Nanobody edits at an aromatic and charged surface of a Nostoc CVNH protein

The site on this CVNH domain-containing protein from Nostoc poses a mixed chemical problem. Three phenylalanines lie close to acidic and basic side chains, so a binder must cover a hydrophobic patch while accommodating charges of both signs. All structures here are computed, and each verdict on binding is a prediction of interface quality that no experiment has tested.

Target sequence: MFRNLKNTFKIISVLSPVLLATFFIKPDVALAGRFSETCSFIFGFPADGRYQMRADCVDKAGNRKKTSIDISDYIANYNGNLAWASLGKFHESCEGIEVDDNKLKAKCKDVTGALKDTSINLDEKISNQDGVLAADF

Starting nanobody: EVQLVESGGGLVQPGGSLRLSCVGSGRTSSIWIMGWYRQAPGQEPEFLARISYNGITDYADSVKGRFTISRDLAKSTVYLQMDYLKPEDTAVYYCNAWVWSIKEDAWGQGTQVTVSS

The predicted pose of the binder on its target:
């Protein structure tokens, strides 16, 4: 029926949600990483076969909120070096994993299987969003 | 589930010391933080000290230098050493644990500490 071809116009309205998302995705230079500036009691722990980080982070009202983030989702081991990556799963090939303030430290396997000391600054991409830890991907 | 039982409270003179203990039982393998709060009559609960499973400590300013938190992971036990006790330290002292498996805190029943001459 030719009038159902007007519903093909609603493919154009799919662009409206994308445009609305652009309006609400502002880079916040103050919120680009730097979680450690407004969070305290920071440590990592193994849970559910993955590696978590938790902290108490200050929200917009000034209250401290408990929050955690699964950093195994955001960090990979590339030849013995920690790096940011979606679905990174660094925990599968690293040991001696520790969060020390704003740094993730580990011993990670290189391509030969040898363990290499490595670290990554979590403040590069982990931010405090109104008392909630988030990765800036 | 996690159960916490405090002990070591009692009556002590000003300037004295007490050591509180808190024993966890049940699913203690998902406890990542243990700590202590206190509540005096007519007051809001006050955070005192906490310790992570890997030994990171945090203290309230009001007790820094007088109170020391420690743990024995093998016994699922946390301790609070309280020195130079003052009458304002009189309260019920509660053990607390953060339990990852349920994303909630567990609380003990409390133990009374009374500092009086």

Residues are numbered sequentially along each chain, without an antibody numbering scheme. Initially, binder Trp32, Ile33 and Tyr53 help cover the target's Phe41, Phe43 and Phe45, while binder Arg50 and Asp105 form salt bridges with target Asp56 and Lys66. Each step edits the nanobody and is compared with the template, the best design so far.

Step 1. Tyr53 to Met and Trp100 to Leu make predicted binding far weaker, and the template stands. Tyr53 lies against target Phe43, Phe45 and Pro46 and hydrogen-bonds to the Gly44 backbone. Trp100 touches target Phe45, Ala47, Gln52 and Ser68 and hydrogen-bonds to Asp48. The variant has no reliable pose, perhaps because aliphatic chains replace neither the flat rings nor their hydrogen bonds.

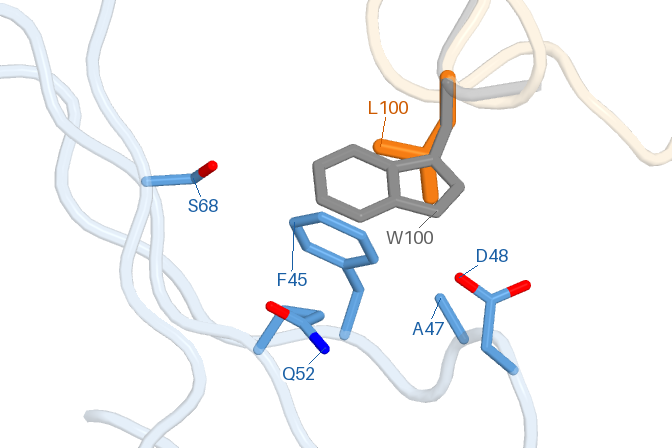
Trp100 to Leu, overlaid on the template's pose, with the old side chain gray, the new one orange and target Phe45, Ala47, Asp48, Gln52 and Ser68 blue. Only one of the repeated predictions is pictured each time, with dashes for its possible hydrogen bonds; the text follows the consensus of the predictions, so the two can differ.

Step 2. With Ile33 to Gly and Ser52 to Leu, predicted affinity decreases sharply, so neither is kept. Ile33 rests on target Phe41 and Phe43, and Ser52 on Phe43. Glycine removes a hydrophobic side chain and leucine may crowd the ring, but no dependable pose emerges to test either idea.

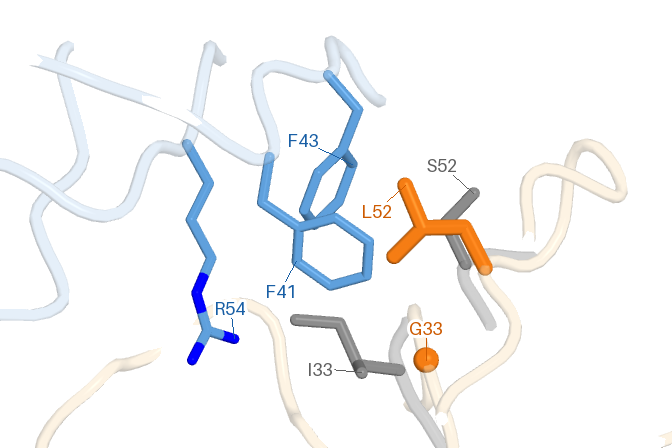
Ser52 to Leu and Ile33 to Gly, near target Phe41, Phe43 and Arg54.

Step 3. The variant with Ile33 to Val and Asn54 to Lys is far inferior by the score and is dropped. Valine shortens the side chain covering target Phe41 and Phe43, and lysine adds charge where Asn54 only grazes Phe43 and Gly44. The pose becomes uncertain, and the old contacts do not explain so large a loss.

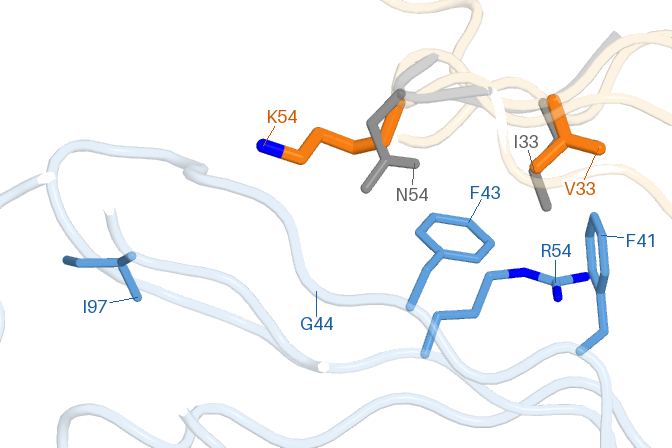
Ile33 to Val and Asn54 to Lys, with target Phe41, Phe43, Gly44 and Arg54.

Step 4. Tyr53 to Arg and Asp58 to Asn are predicted to destabilize the complex greatly and are discarded. No convincing pose remains. Asparagine keeps the shape of Asp58, which touches target Phe41, but removes its charge. Arginine brings a flexible cation to the hydrophobic surface under Tyr53, plausibly the greater disturbance.

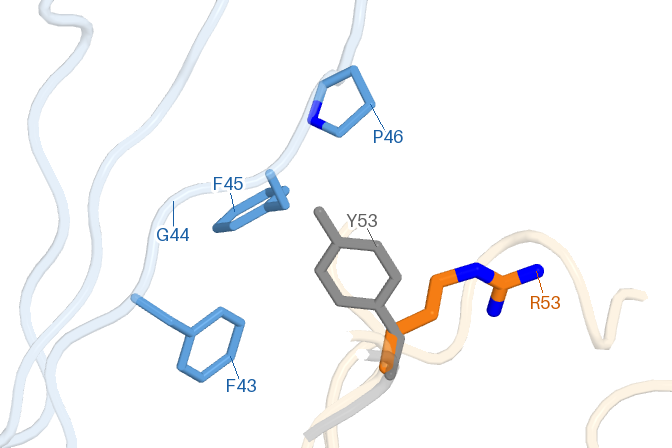
Tyr53 to Arg, overlaid on the template's pose beside target Phe43, Gly44, Phe45 and Pro46.

Step 5. After Arg50 to Ile and Tyr53 to Leu, predicted binding is much weaker, leaving the template unchanged. Arg50 packs against target Phe41 and pairs with Asp56, though it also sits near the positive Arg54. Isoleucine would relieve that repulsion but forfeit the salt bridge. Once more, a variant lacking the Tyr53 ring cannot be placed reliably.

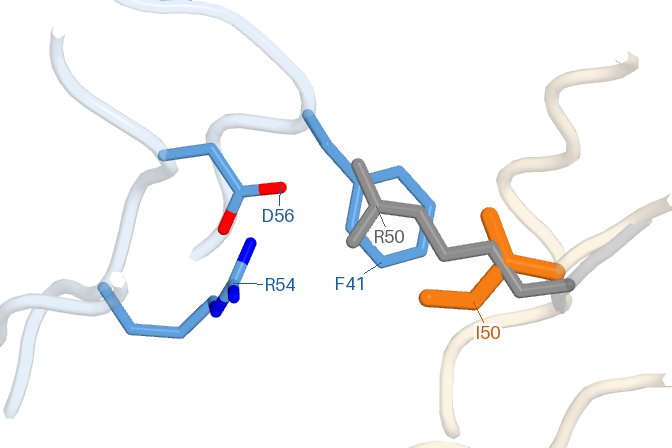
Arg50 to Ile, overlaid on the template's pose by target Phe41, Arg54 and Asp56.

Step 6. With Trp32 to Phe and Trp100 to Phe, predicted affinity increases, and this variant becomes the template. Phe32 retains target Phe43 and Phe45 and trades Pro46 for Ala47. Phe100 retains target Phe45, Ala47 and Gln52 but gives up Ser68 and the hydrogen bond to Asp48. Smaller rings may fit more comfortably, although the contacts alone do not account for the gain.

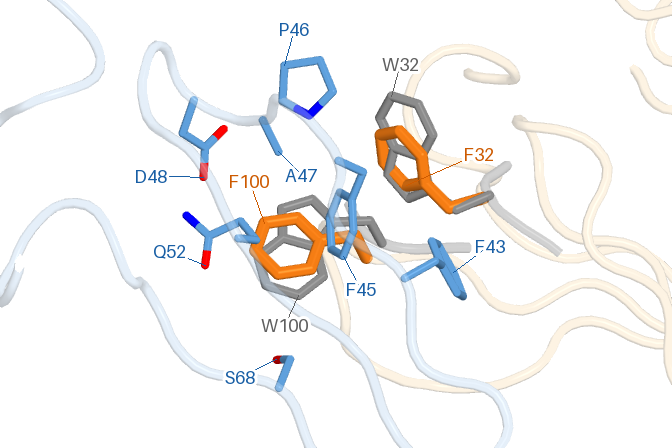
Trp100 to Phe and Trp32 to Phe, among target residues including Phe43, Phe45, Ala47 and Gln52.

Step 7. Ile31 to Tyr with Met34 to Asp is superior by the score, and both edits enter the template. Neither original residue has a steady target contact. Tyr31 only brushes target Phe45, whereas Asp34 forms a salt bridge with target Arg54. The pose shifts: binder Arg27 pairs with target Asp48, and binder Ser29 hydrogen-bonds to that residue, including backbone to backbone. Ile33 leaves target Phe41 and Phe43, and Phe32 leaves Ala47. The new polar contacts appear to outweigh the lost packing.

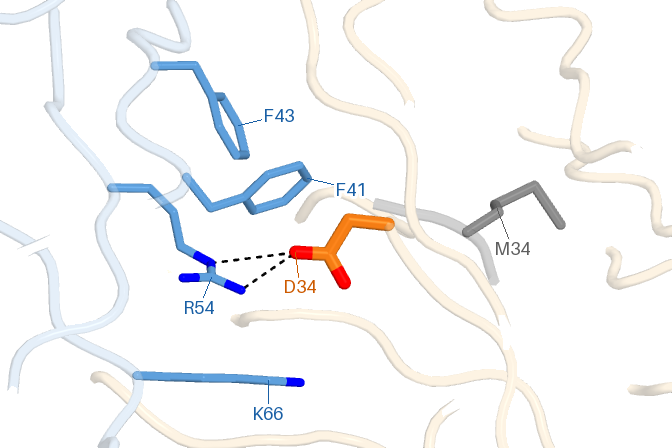
Met34 to Asp, with target Phe41, Phe43, Arg54 and Lys66.

Step 8. Arg27 to Tyr and Phe100 to Thr are predicted to destabilize the complex and are not retained. Tyr27 loses the salt bridge to target Asp48 and finds no lasting partner. Phe100, in the shifted pose, spans target Phe45, Ala47, Gln52, Arg54 and Ser68, while the small threonine reaches only Phe45 and Gln52. Either loss could be responsible.

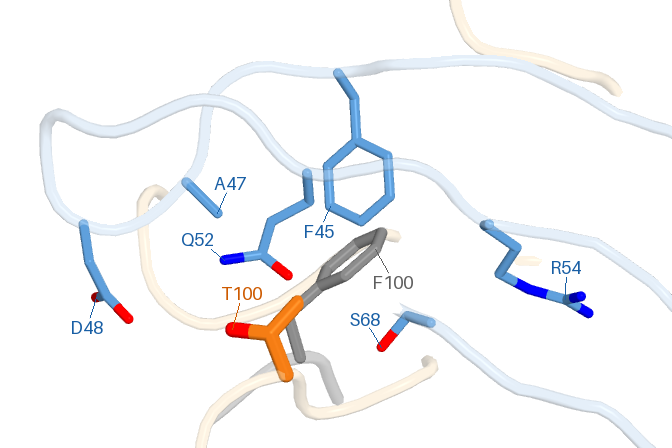
Phe100 to Thr, facing target Phe45, Ala47, Asp48, Gln52, Arg54 and Ser68.

Step 9. Predicted affinity decreases steeply with Asp34 to Ser and Lys103 to Arg, so the template holds. Ser34 loses the salt bridge to target Arg54, and Arg103 loses the lysine's hydrogen bond to the target Ser68 backbone. The pose moves, returning Ile33 to target Phe41 and Phe43, bringing binder Arg50 near the like-charged Arg54, and detaching Arg27 and Ser29 from target Asp48. This partial reversal of step 7 suggests that Asp34 anchors the shifted pose.

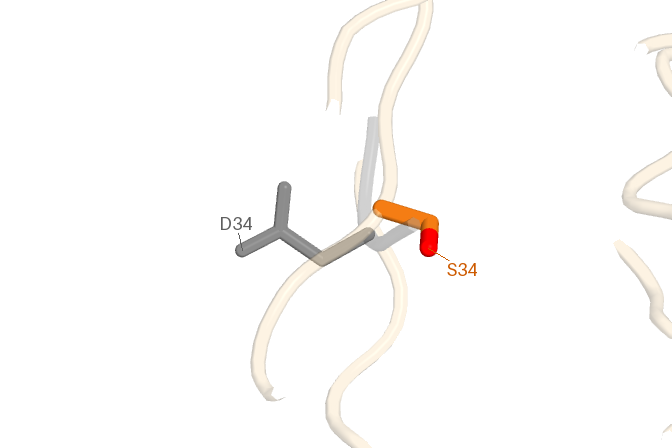
Asp34 to Ser, with the template overlaid on the new pose and no target residue near enough to draw.

Step 10. Thr28 to Asp and Ser52 to Gln give weaker predicted binding and are set aside. Binder Gln52 touches target Phe41 and Phe43, as serine does, while Asp28 loses a faint contact with Phe45. Binder Arg27 and Ser29 both release target Asp48. An acid placed between them may disfavor that loop's approach to another acid.

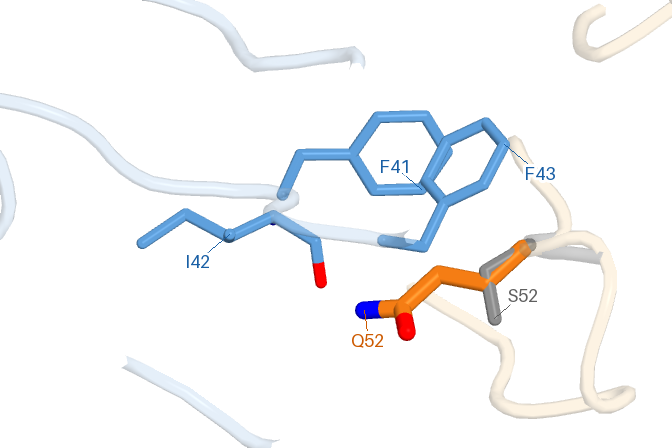
Ser52 to Gln, beside target Phe41, Ile42 and Phe43.

Step 11. Combining Ser52 to Arg with Phe100 to Ile yields a design far inferior by the score, and the template stays. Arg52 still meets target Phe41 and Phe43 but adds an unpaired charge there. Ile100, like threonine, reaches only target Phe45 and Gln52, suggesting that hydrophobicity cannot replace a ring's breadth. New packing of binder Ser29 on target Asp48 and binder Asp58 on Phe41 does not compensate.

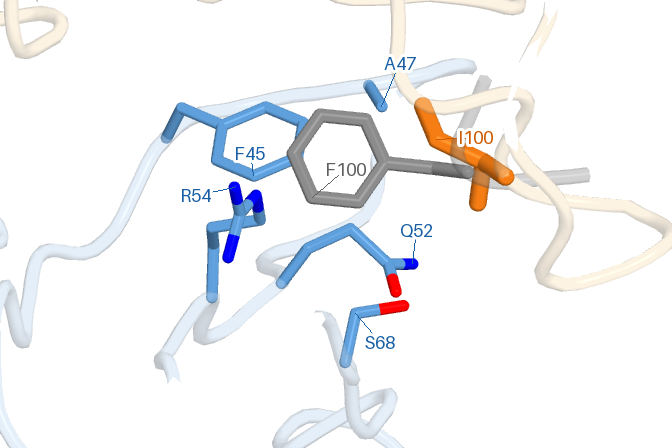
Phe100 to Ile, facing target Phe45, Ala47, Gln52, Arg54 and Ser68.

Step 12. With Tyr31 to Ile and Lys103 to Asp, predicted affinity decreases, and neither edit is carried forward. Residue 31 skims target Phe45 in both forms. Asp103 hydrogen-bonds to target Ser68, replacing the lysine's bond to its backbone. The altered bond or reversed charge may matter, but such similar contacts leave the cause unclear.

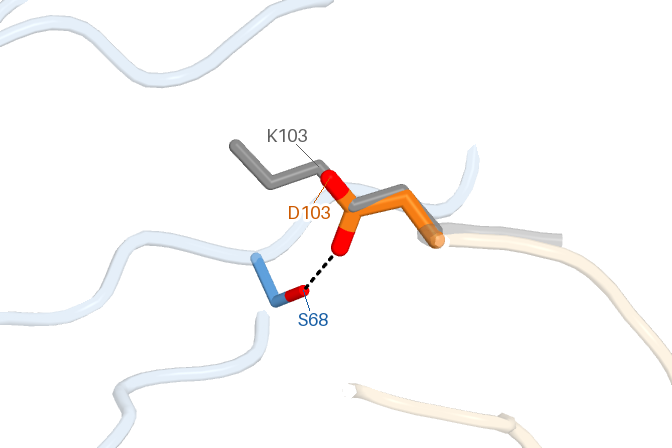
Lys103 to Asp, next to target Ser68.

Step 13. Ser30 to Asp and Tyr53 to Val are predicted to destabilize the complex, so the template is retained. Ser30 lightly touches target Asp48, and aspartate there sets two negative charges close together. Val53 keeps target Phe43 but loses Phe45 and Pro46. Repulsion and reduced coverage may both contribute.

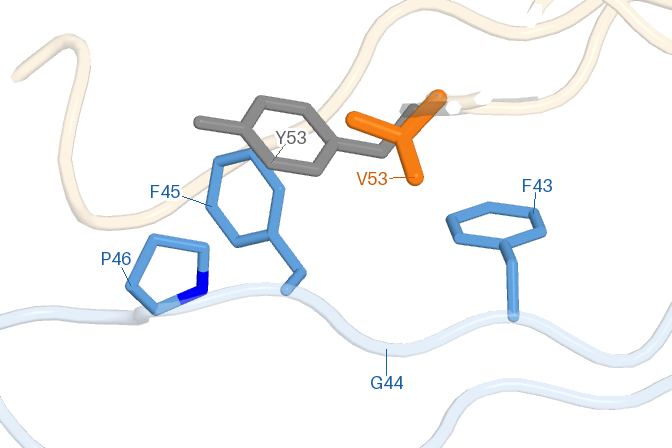
Tyr53 to Val, with target Phe43, Gly44, Phe45 and Pro46.

Step 14. Tyr31 to Ile with Phe32 to Trp leaves predicted binding about the same, and the template is not replaced. Residue 31 remains marginal at target Phe45, and either ring at 32 covers target Phe43 and Phe45. Unless the edits offset each other, this points to Asp34 as the useful edit in step 7 and Asp103 as the costly one in step 12.

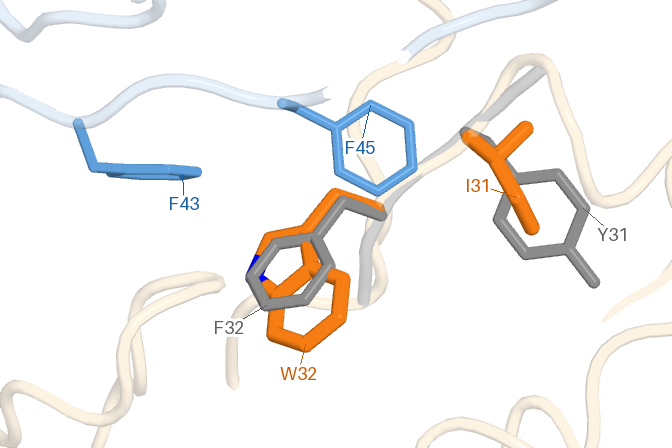
Phe32 to Trp and Tyr31 to Ile, by target Phe43 and Phe45.

Step 15. Predicted binding is far weaker with Arg27 to Val and Asn96 to Trp, and both are rejected. Val27 cannot form the salt bridge with target Asp48. Asn96 hydrogen-bonds to target Lys66, which the bulky tryptophan only grazes. The loss of two polar links probably explains the decline.

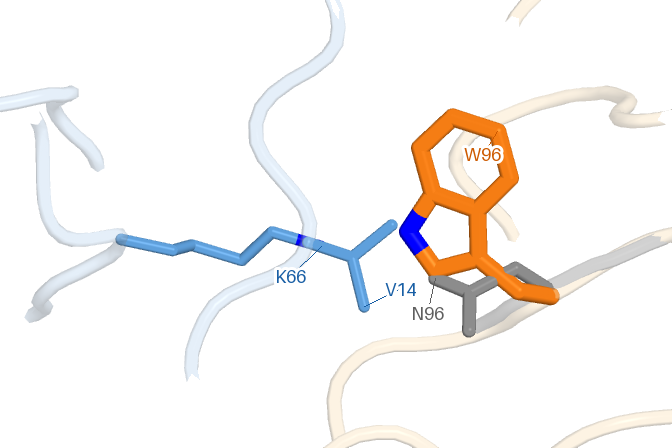
Asn96 to Trp, with the template overlaid on the new pose near target Val14 and Lys66.

The best design overall comes from step 7 and carries Ile31 to Tyr, Trp32 to Phe, Met34 to Asp and Trp100 to Phe. It is far superior to the start by the score, and its interface is predicted with confidence.

Final nanobody: EVQLVESGGGLVQPGGSLRLSCVGSGRTSSYFIDGWYRQAPGQEPEFLARISYNGITDYADSVKGRFTISRDLAKSTVYLQMDYLKPEDTAVYYCNAWVFSIKEDAWGQGTQVTVSS

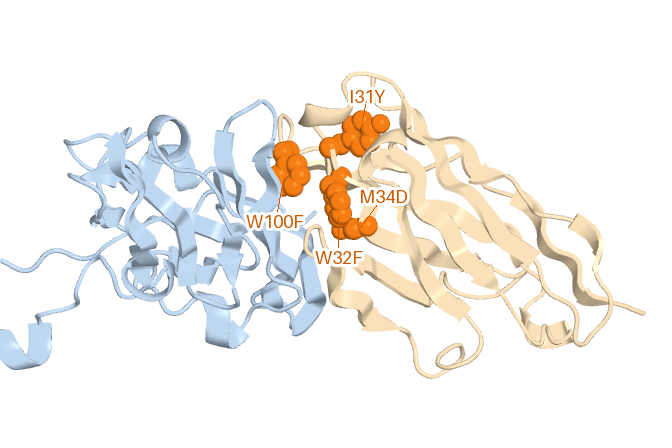
The final complex, with the target pale blue, the binder pale orange and side chains that differ from the start as orange spheres.

The predictions favor aromatic cover for the target's hydrophobic patch, surrounded by matched charges. On the binder, that means Tyr53 over target Phe43, Phe45 and Pro46, Phe or Trp at 32, and Phe100 reaching from target Phe45 to Ser68. A small Ser52 suits target Phe41 and Phe43, and Trp98 packs along target Arg54 and Lys66 to Ser68, though it is never varied. Binder Asp34 pairs with target Arg54, Arg27 with Asp48, Arg50 with Asp56, and Asp105 with Lys66. Binder Ser29, Asn96 and Lys103 add hydrogen bonds to target Asp48, Lys66 and Ser68, respectively, while position 31 appears tolerant.

Because the edits come in pairs, individual preferences remain inferences. The predictions disfavor nonaromatic residues at binder positions 53 and 100, larger side chains at 52, acids at 28 or 30 near target Asp48, and replacements that break the salt bridges of Arg27 or Asp34.